User: The target is a ubiquitin-like domain-containing protein from Rhizophagus, possibly just one domain of it.

Target sequence: MGFDLGSKMSEITEITEITLNCLIVPFGRLHGLLLDRVTPRVTVRRSQTVSALEVAIQRELVAPYNTVRLSFYKTPDMTPMQPQDLISKFFDEEPRDDYCHIIVHPLSE

Starting nanobody: QVQLVESGGGLVQPGGSLRLSCAASGFPLEFLMINWYRQVPGQGLEWVTSIAMLDFTYYADSVKGRFTVSRDNPKSTVSLQMNSLKPEDTGVYYCMAIPLINIKVRHWGQGTQVTVSS

Backbone model:
């Protein structure tokens, strides 16, 4: 009986929430966004979709920027992150906390 | 430590052109997002343009079509070509770097004055 439930529970706990460093490019509808607001750090669940990341980042913004629709790119290769994609598709473990994980654009159109 | 030095500012007539440079050292330029801001007299700091990885470029509406940002990673420089300059473009232009590592740290140059006047 080699099943290790404790290890499984620990692994699930470790990958459930992740903290992501984001960099918002203040163009378009984000023009005028204050410099202290362009590098939010957000915590999300890996089982959520990229849409949840949009909501988490919007909560870090003040009106009127908090209603701007957003698009996301994973660093450094700028891979697009689609709203319906699971966050775990791009981050299967807790990333290092010393670099930018995601670039954020205002959504065109 | 990332260090930035701006150059190329000056006095120019409306409709004229200037080319600004931002020389970066202390970190590879290809892993920096370089941002140009300007401080206009009587107004706060205003974002002008940015250049990110893979040469993604972004422009404020007020400069789009007139300004072009580019970079030369081997020379560790970013250039801002400013054409069709207007008096409202007058200000001190700063480059600011956000490295992909330690993104909470913002590195600023000392600025270069651009004056557009008849």

Where does the binder sit?

Reply: It covers strands bearing target Leu23, Val25 and His105, neighboring loops, and Leu35 on a helix. Numbering is sequential along each chain, not by antibody convention. The structures are modeled, so every binding effect is a prediction rather than a measurement.

User: Do Ile103Phe and Val105Asp make this binder stickier to the target?

Reply: Yes, stickier, by prediction. In CDR3, Phe103 keeps isoleucine's contacts with target Asn21 and Cys100 and adds Cys22 and Thr39, while binder position 105 makes no steady contact either way. The ring may fill the surface better, though neither swap is isolated. This mutant becomes the parent sequence.

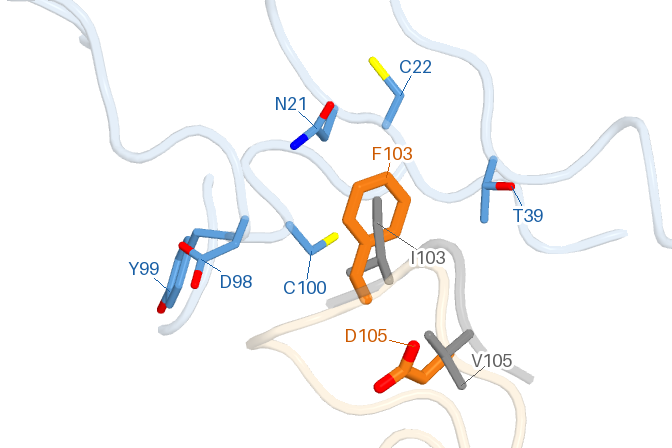
Ile103Phe and Val105Asp near target Asn21, Cys22, Thr39 and Cys100, with old side chains gray, new ones orange and target residues blue. Throughout, dashed lines are the polar contacts of just the one model drawn; the discussion ignores those that don't recur across predictions.

User: Tell me if Leu100Lys with Ile101Leu compromises binding.

Reply: Yes, predicted binding is severely compromised. Binder Leu100 normally nestles against target Thr75, Pro76, Tyr99 and Cys100, and binder Ile101 meets that same tyrosine. Burying a lysine may be costly, but the mutant cannot be placed reliably.

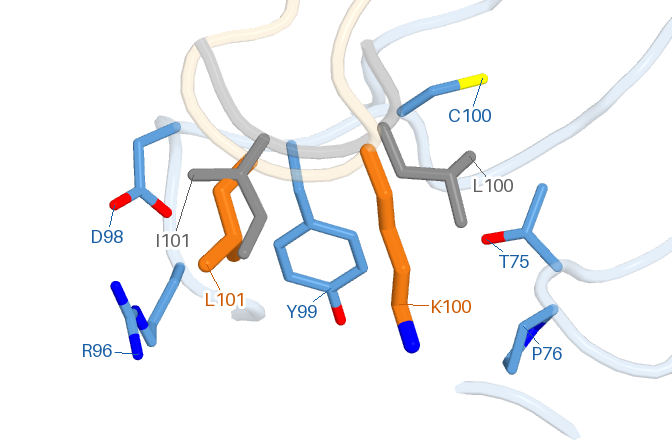
Leu100Lys and Ile101Leu near target Thr75, Pro76, Tyr99 and Cys100.

User: Does Leu54Pro with Leu100Ile help or hurt?

Reply: It hurts predicted binding badly. In CDR2, Leu54 lies against target Asp77 and Met78, but no dependable arrangement emerges for the mutant. Proline might distort that loop, or isoleucine's branching might disturb the backbone hydrogen bond to target Cys100.

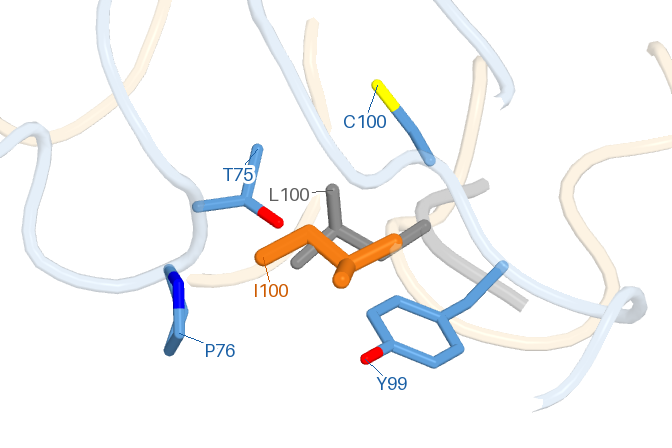
Leu100Ile near target Thr75, Pro76, Tyr99 and Cys100.

User: Does Met53Glu make the binder stickier?

Reply: No, far less sticky in the model. This CDR2 residue shifts from target Ile103 to Pro76, and binder Leu100 loses its packing against target Thr75, Tyr99 and Cys100. A charge probably suits this greasy patch poorly.

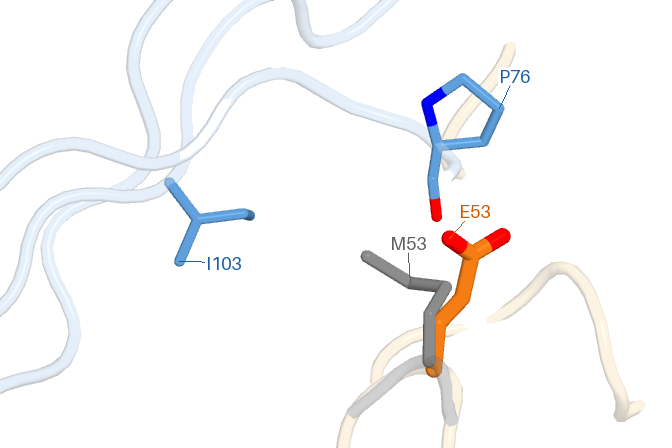
Met53Glu beside target Pro76 and Ile103.

User: Tell me if Phe56His with Tyr59Val compromises binding.

Reply: Yes, computed binding is compromised. In CDR2, position 56 still meets target Met78 and position 59 still grazes target Phe27, but binder Leu54 loses Met78. The more polar histidine may be a poorer partner for methionine.

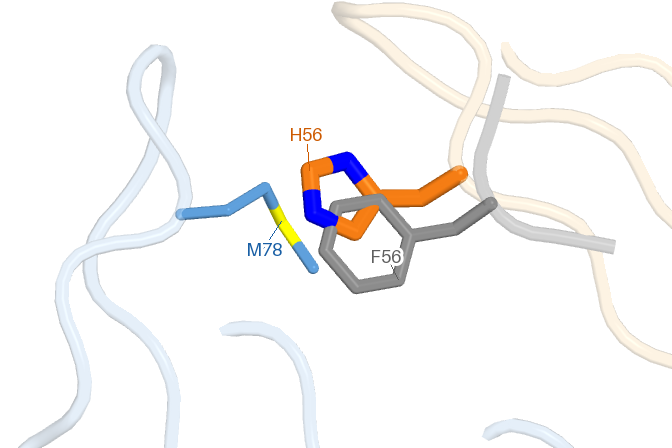
Phe56His beside target Met78.

User: Does Tyr58Gln with Lys104Asp help or hurt?

Reply: It is predicted to hurt. Binder Tyr58 rests against target Val25 and Phe27 and hydrogen-bonds to His105. The mutant docks differently, with Gln58 bonding to target Thr75, and binder position 104 loses its light touch on target Thr39. The tyrosine may help hold the original orientation.

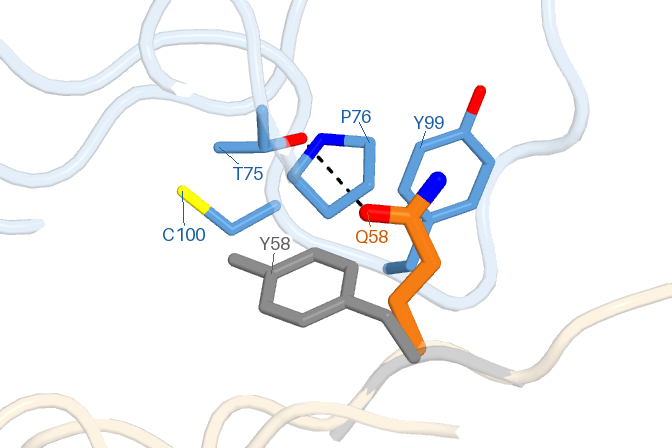
Tyr58Gln near target Thr75, Pro76 and Tyr99, with the old binder laid onto the new pose.

User: Does Leu54Ala make the binder stickier?

Reply: Yes, stickier, as modeled. Alanine gives up target Asp77 but keeps Met78, while binder Phe56 gains target Tyr73 and His105. Removing greasy bulk beside an aspartate may let CDR2 settle. The parent sequence takes on this swap.

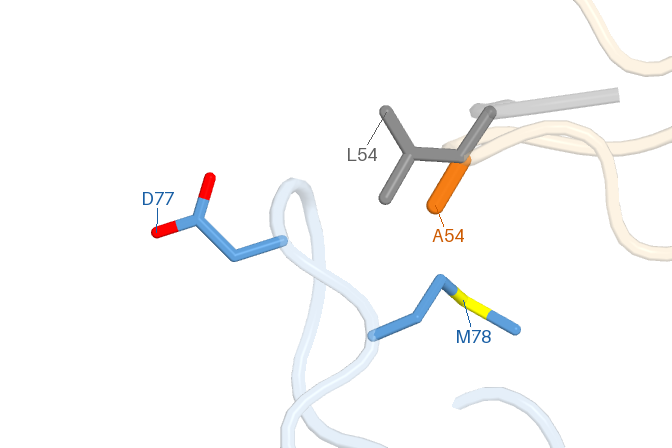
Leu54Ala beside target Asp77 and Met78.

User: Tell me if Met33Ala with Phe103Ile compromises binding.

Reply: Yes, expected binding falls sharply. In CDR1, Met33 covers target Leu23 and Val25, whereas alanine only brushes Leu23. Binder position 103 trades target Tyr99 for Leu23. New hydrogen bonds to target Thr39 appear elsewhere, but may not repay a hydrophobic gap left by methionine.

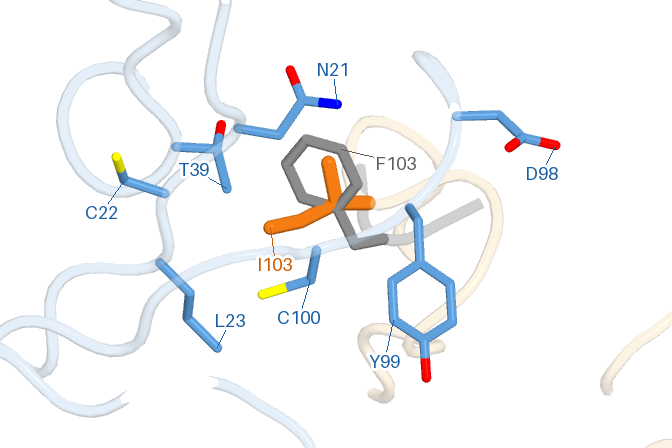
Phe103Ile near target Asn21, Leu23, Thr39 and Tyr99.

User: Does Ile101Tyr with Phe103Ile help or hurt?

Reply: It hurts, by prediction. Binder Tyr101 only skims target Asp98 and Tyr99, replacing firmer contact with Tyr99, and binder position 103 loses that tyrosine too. Looser packing there may be responsible.

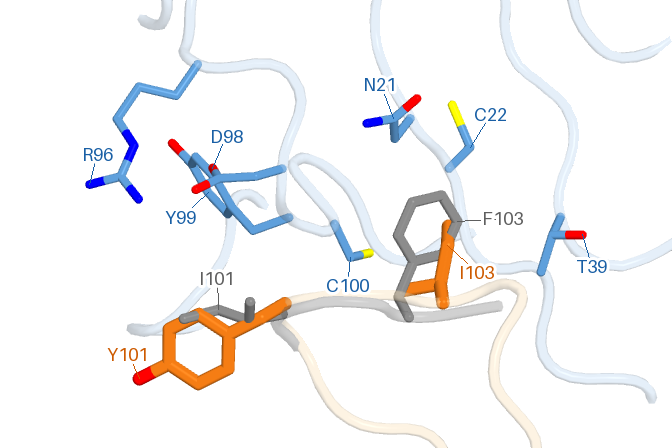
Ile101Tyr and Phe103Ile near target Asp98, Tyr99 and Cys100.

User: Does Ile101Tyr alone make the binder stickier?

Reply: No, it is predicted to be less sticky. The ring keeps target Tyr99 and adds Arg96, so the contacts do not explain the decline.

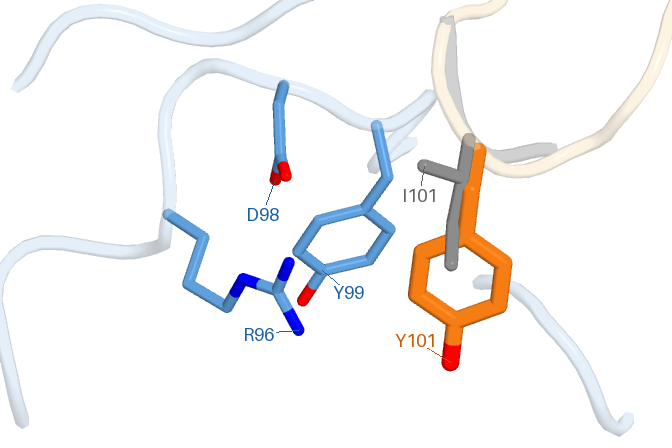
Ile101Tyr beside target Arg96, Asp98 and Tyr99.

User: Tell me if Phe31Ser with Phe56Asn compromises binding.

Reply: Yes, modeled binding is compromised. CDR1 position 31 loses target Pro76. Binder Phe56 spans target Tyr73, Met78 and His105, while asparagine scarcely reaches Met78. Small polar groups probably cannot replace these rings' broad surfaces, though either swap could be responsible.

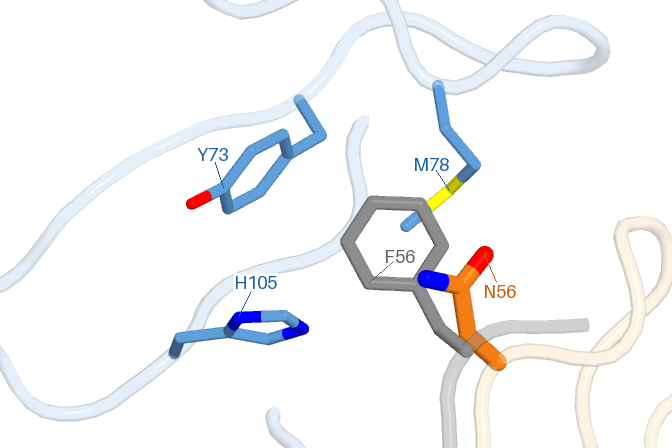
Phe56Asn near target Tyr73, Met78 and His105.

User: Does Ile101Arg with Arg106Leu help or hurt?

Reply: It hurts computed binding. Binder Arg101 keeps target Tyr99 but sits near Arg96, where like charges may repel. CDR3 position 106 also loses faint contact with target Leu35, Val38 and Thr39.

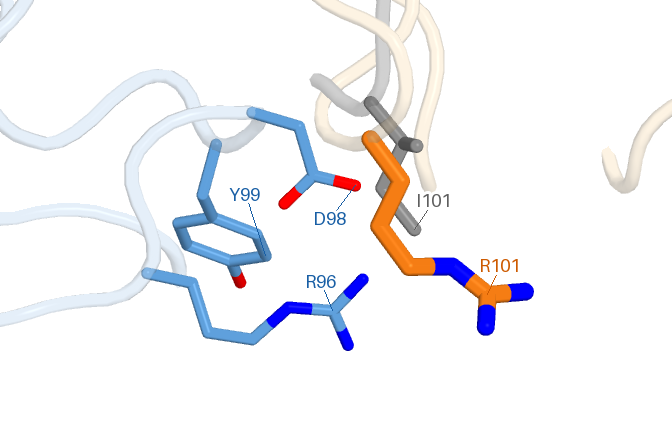
Ile101Arg beside target Arg96, Asp98 and Tyr99.

User: Do Met53Gly and Arg106His make the binder stickier?

Reply: No, far less sticky by prediction, with no trustworthy placement. Binder Met53 normally leans on target Met78 and Ile103, while binder Arg106 makes only glancing contact. Losing methionine's hydrophobic bulk therefore seems the likelier cause.

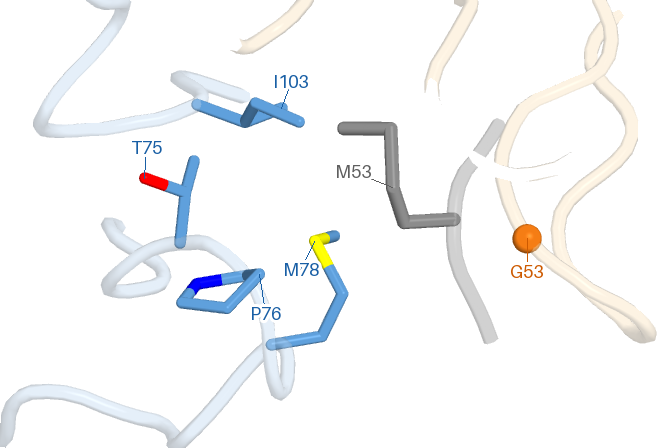
Met53Gly near target Thr75, Pro76, Met78 and Ile103.

User: Tell me if Phe56Lys compromises binding.

Reply: Yes, predicted binding is compromised. Lysine loses target Tyr73 and His105 and only grazes Met78, suggesting that this patch prefers a nonpolar ring to a flexible, charged chain.

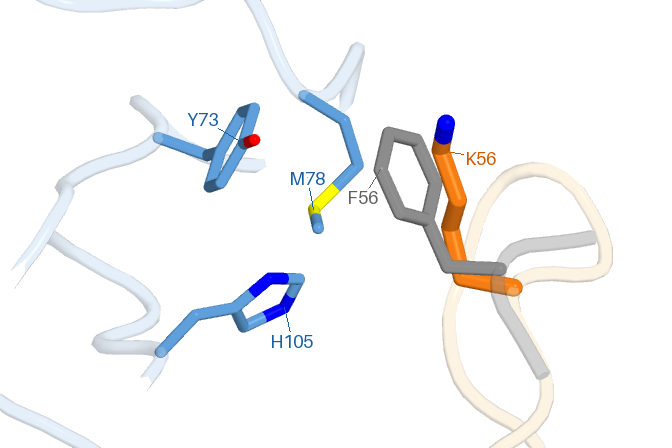
Phe56Lys near target Tyr73, Met78 and His105.

User: Does Ala52Ile with Ile101Ala help or hurt?

Reply: It helps greatly in the model. In CDR2, Ile52 reaches target Ile103, where alanine has no steady contact. Binder Ala101 eases off target Tyr99, just brushing it, Arg96 and Asp98. Packing shifts elsewhere too: binder Met53 gains target Thr75, while binder Phe56 loses target Tyr73 and His105. Filling a gap, relieving crowding or both could explain the gain. Both swaps enter the parent sequence.

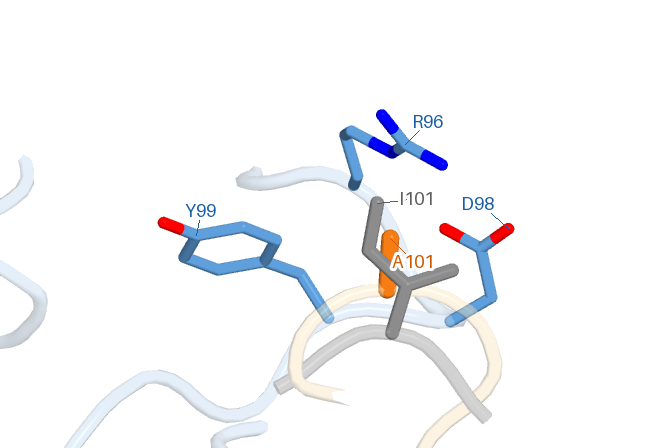
Ile101Ala beside target Arg96, Asp98 and Tyr99.

User: Do Ala101Tyr and Phe103Ile make the binder stickier?

Reply: No, much less sticky, as computed. Binder Tyr101 engages target Tyr99, but binder position 103 loses target Cys22, Leu23 and a backbone hydrogen bond to Asp98. CDR3 may be seated less well.

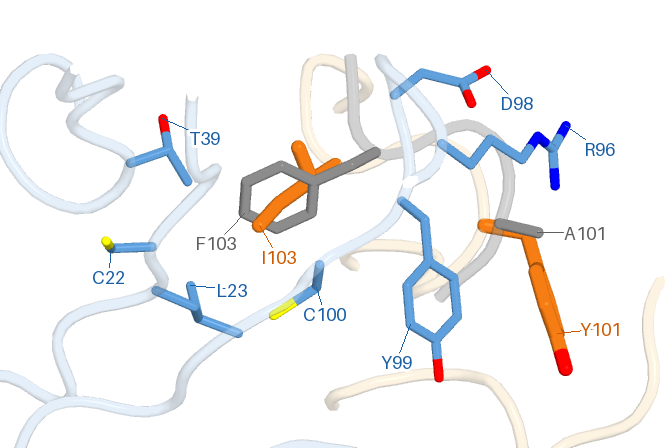
Ala101Tyr and Phe103Ile near target Cys22, Leu23, Asp98 and Tyr99.

User: Tell me if Ala101Tyr alone compromises binding.

Reply: Yes, predicted binding is severely compromised, even with binder Phe103 retained. The new ring presses against target Tyr99, but binder Met33, Met53 and Leu100 lose target Cys100, Thr75 and Tyr99, respectively. Binder Lys104 also nears the like-charged target Arg41. Bulk here may push other residues out of place.

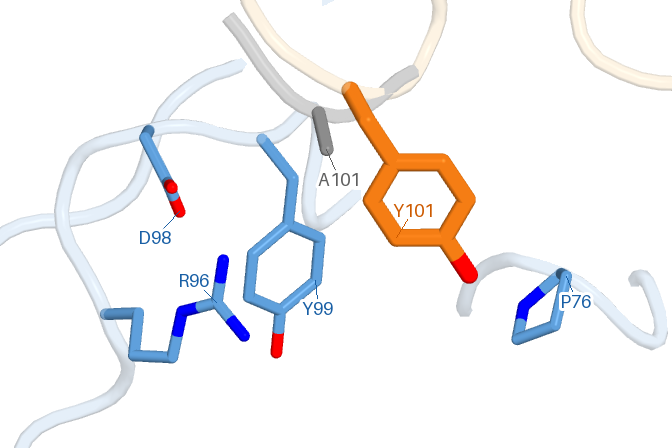
Ala101Tyr near target Pro76, Arg96, Asp98 and Tyr99.

User: Which design is best overall?

Reply: The one carrying Ala52Ile, Leu54Ala, Ile101Ala, Ile103Phe and Val105Asp. It is predicted to bind far better than the start, with a confidently modeled interface.

Final sequence: QVQLVESGGGLVQPGGSLRLSCAASGFPLEFLMINWYRQVPGQGLEWVTSIIMADFTYYADSVKGRFTVSRDNPKSTVSLQMNSLKPEDTGVYYCMAIPLANFKDRHWGQGTQVTVSS

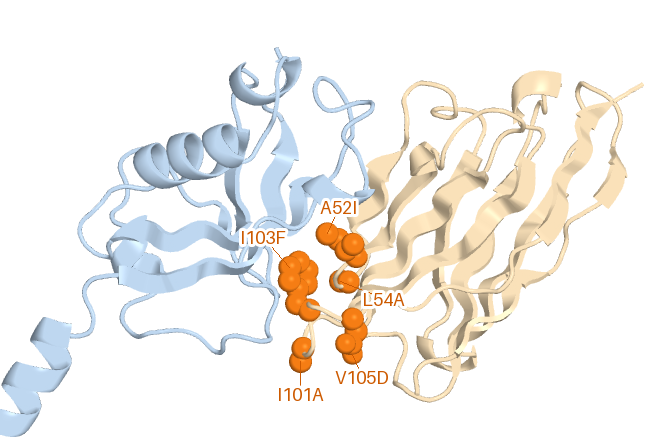
The whole final complex, with the target pale blue, the binder pale orange and side chains that differ from the start as orange spheres.

User: What does this target want from a binder?

Reply: The predictions favor broad hydrophobic coverage. Binder Met33 covers target Leu23, binder Ile52 and Met53 meet target Ile103, and binder Phe56 lies on target Met78. Binder Tyr58 supplies both a ring and a hydrogen bond to target His105. The framework aromatics, never varied here, also make contact: Trp47 with target Val25 through Phe27, and Tyr37 and Trp108 with target Leu35.

In CDR3, the favored design has nonpolar Leu100 and aromatic Phe103, which join Asn102 in backbone hydrogen bonding to the target loop bearing Asp98 and Cys100. Small side chains appear to suit binder positions 54 and 101. Single swaps support Met53, Ala54, Phe56 and avoiding Tyr101, while the other preferences rest on paired changes and are less certain.

The predictions argue against charge at binder positions 53 and 56, and probably 100, against replacing the large packing residues with small or polar ones, and against a bulky side chain at 101, even when it adds contact.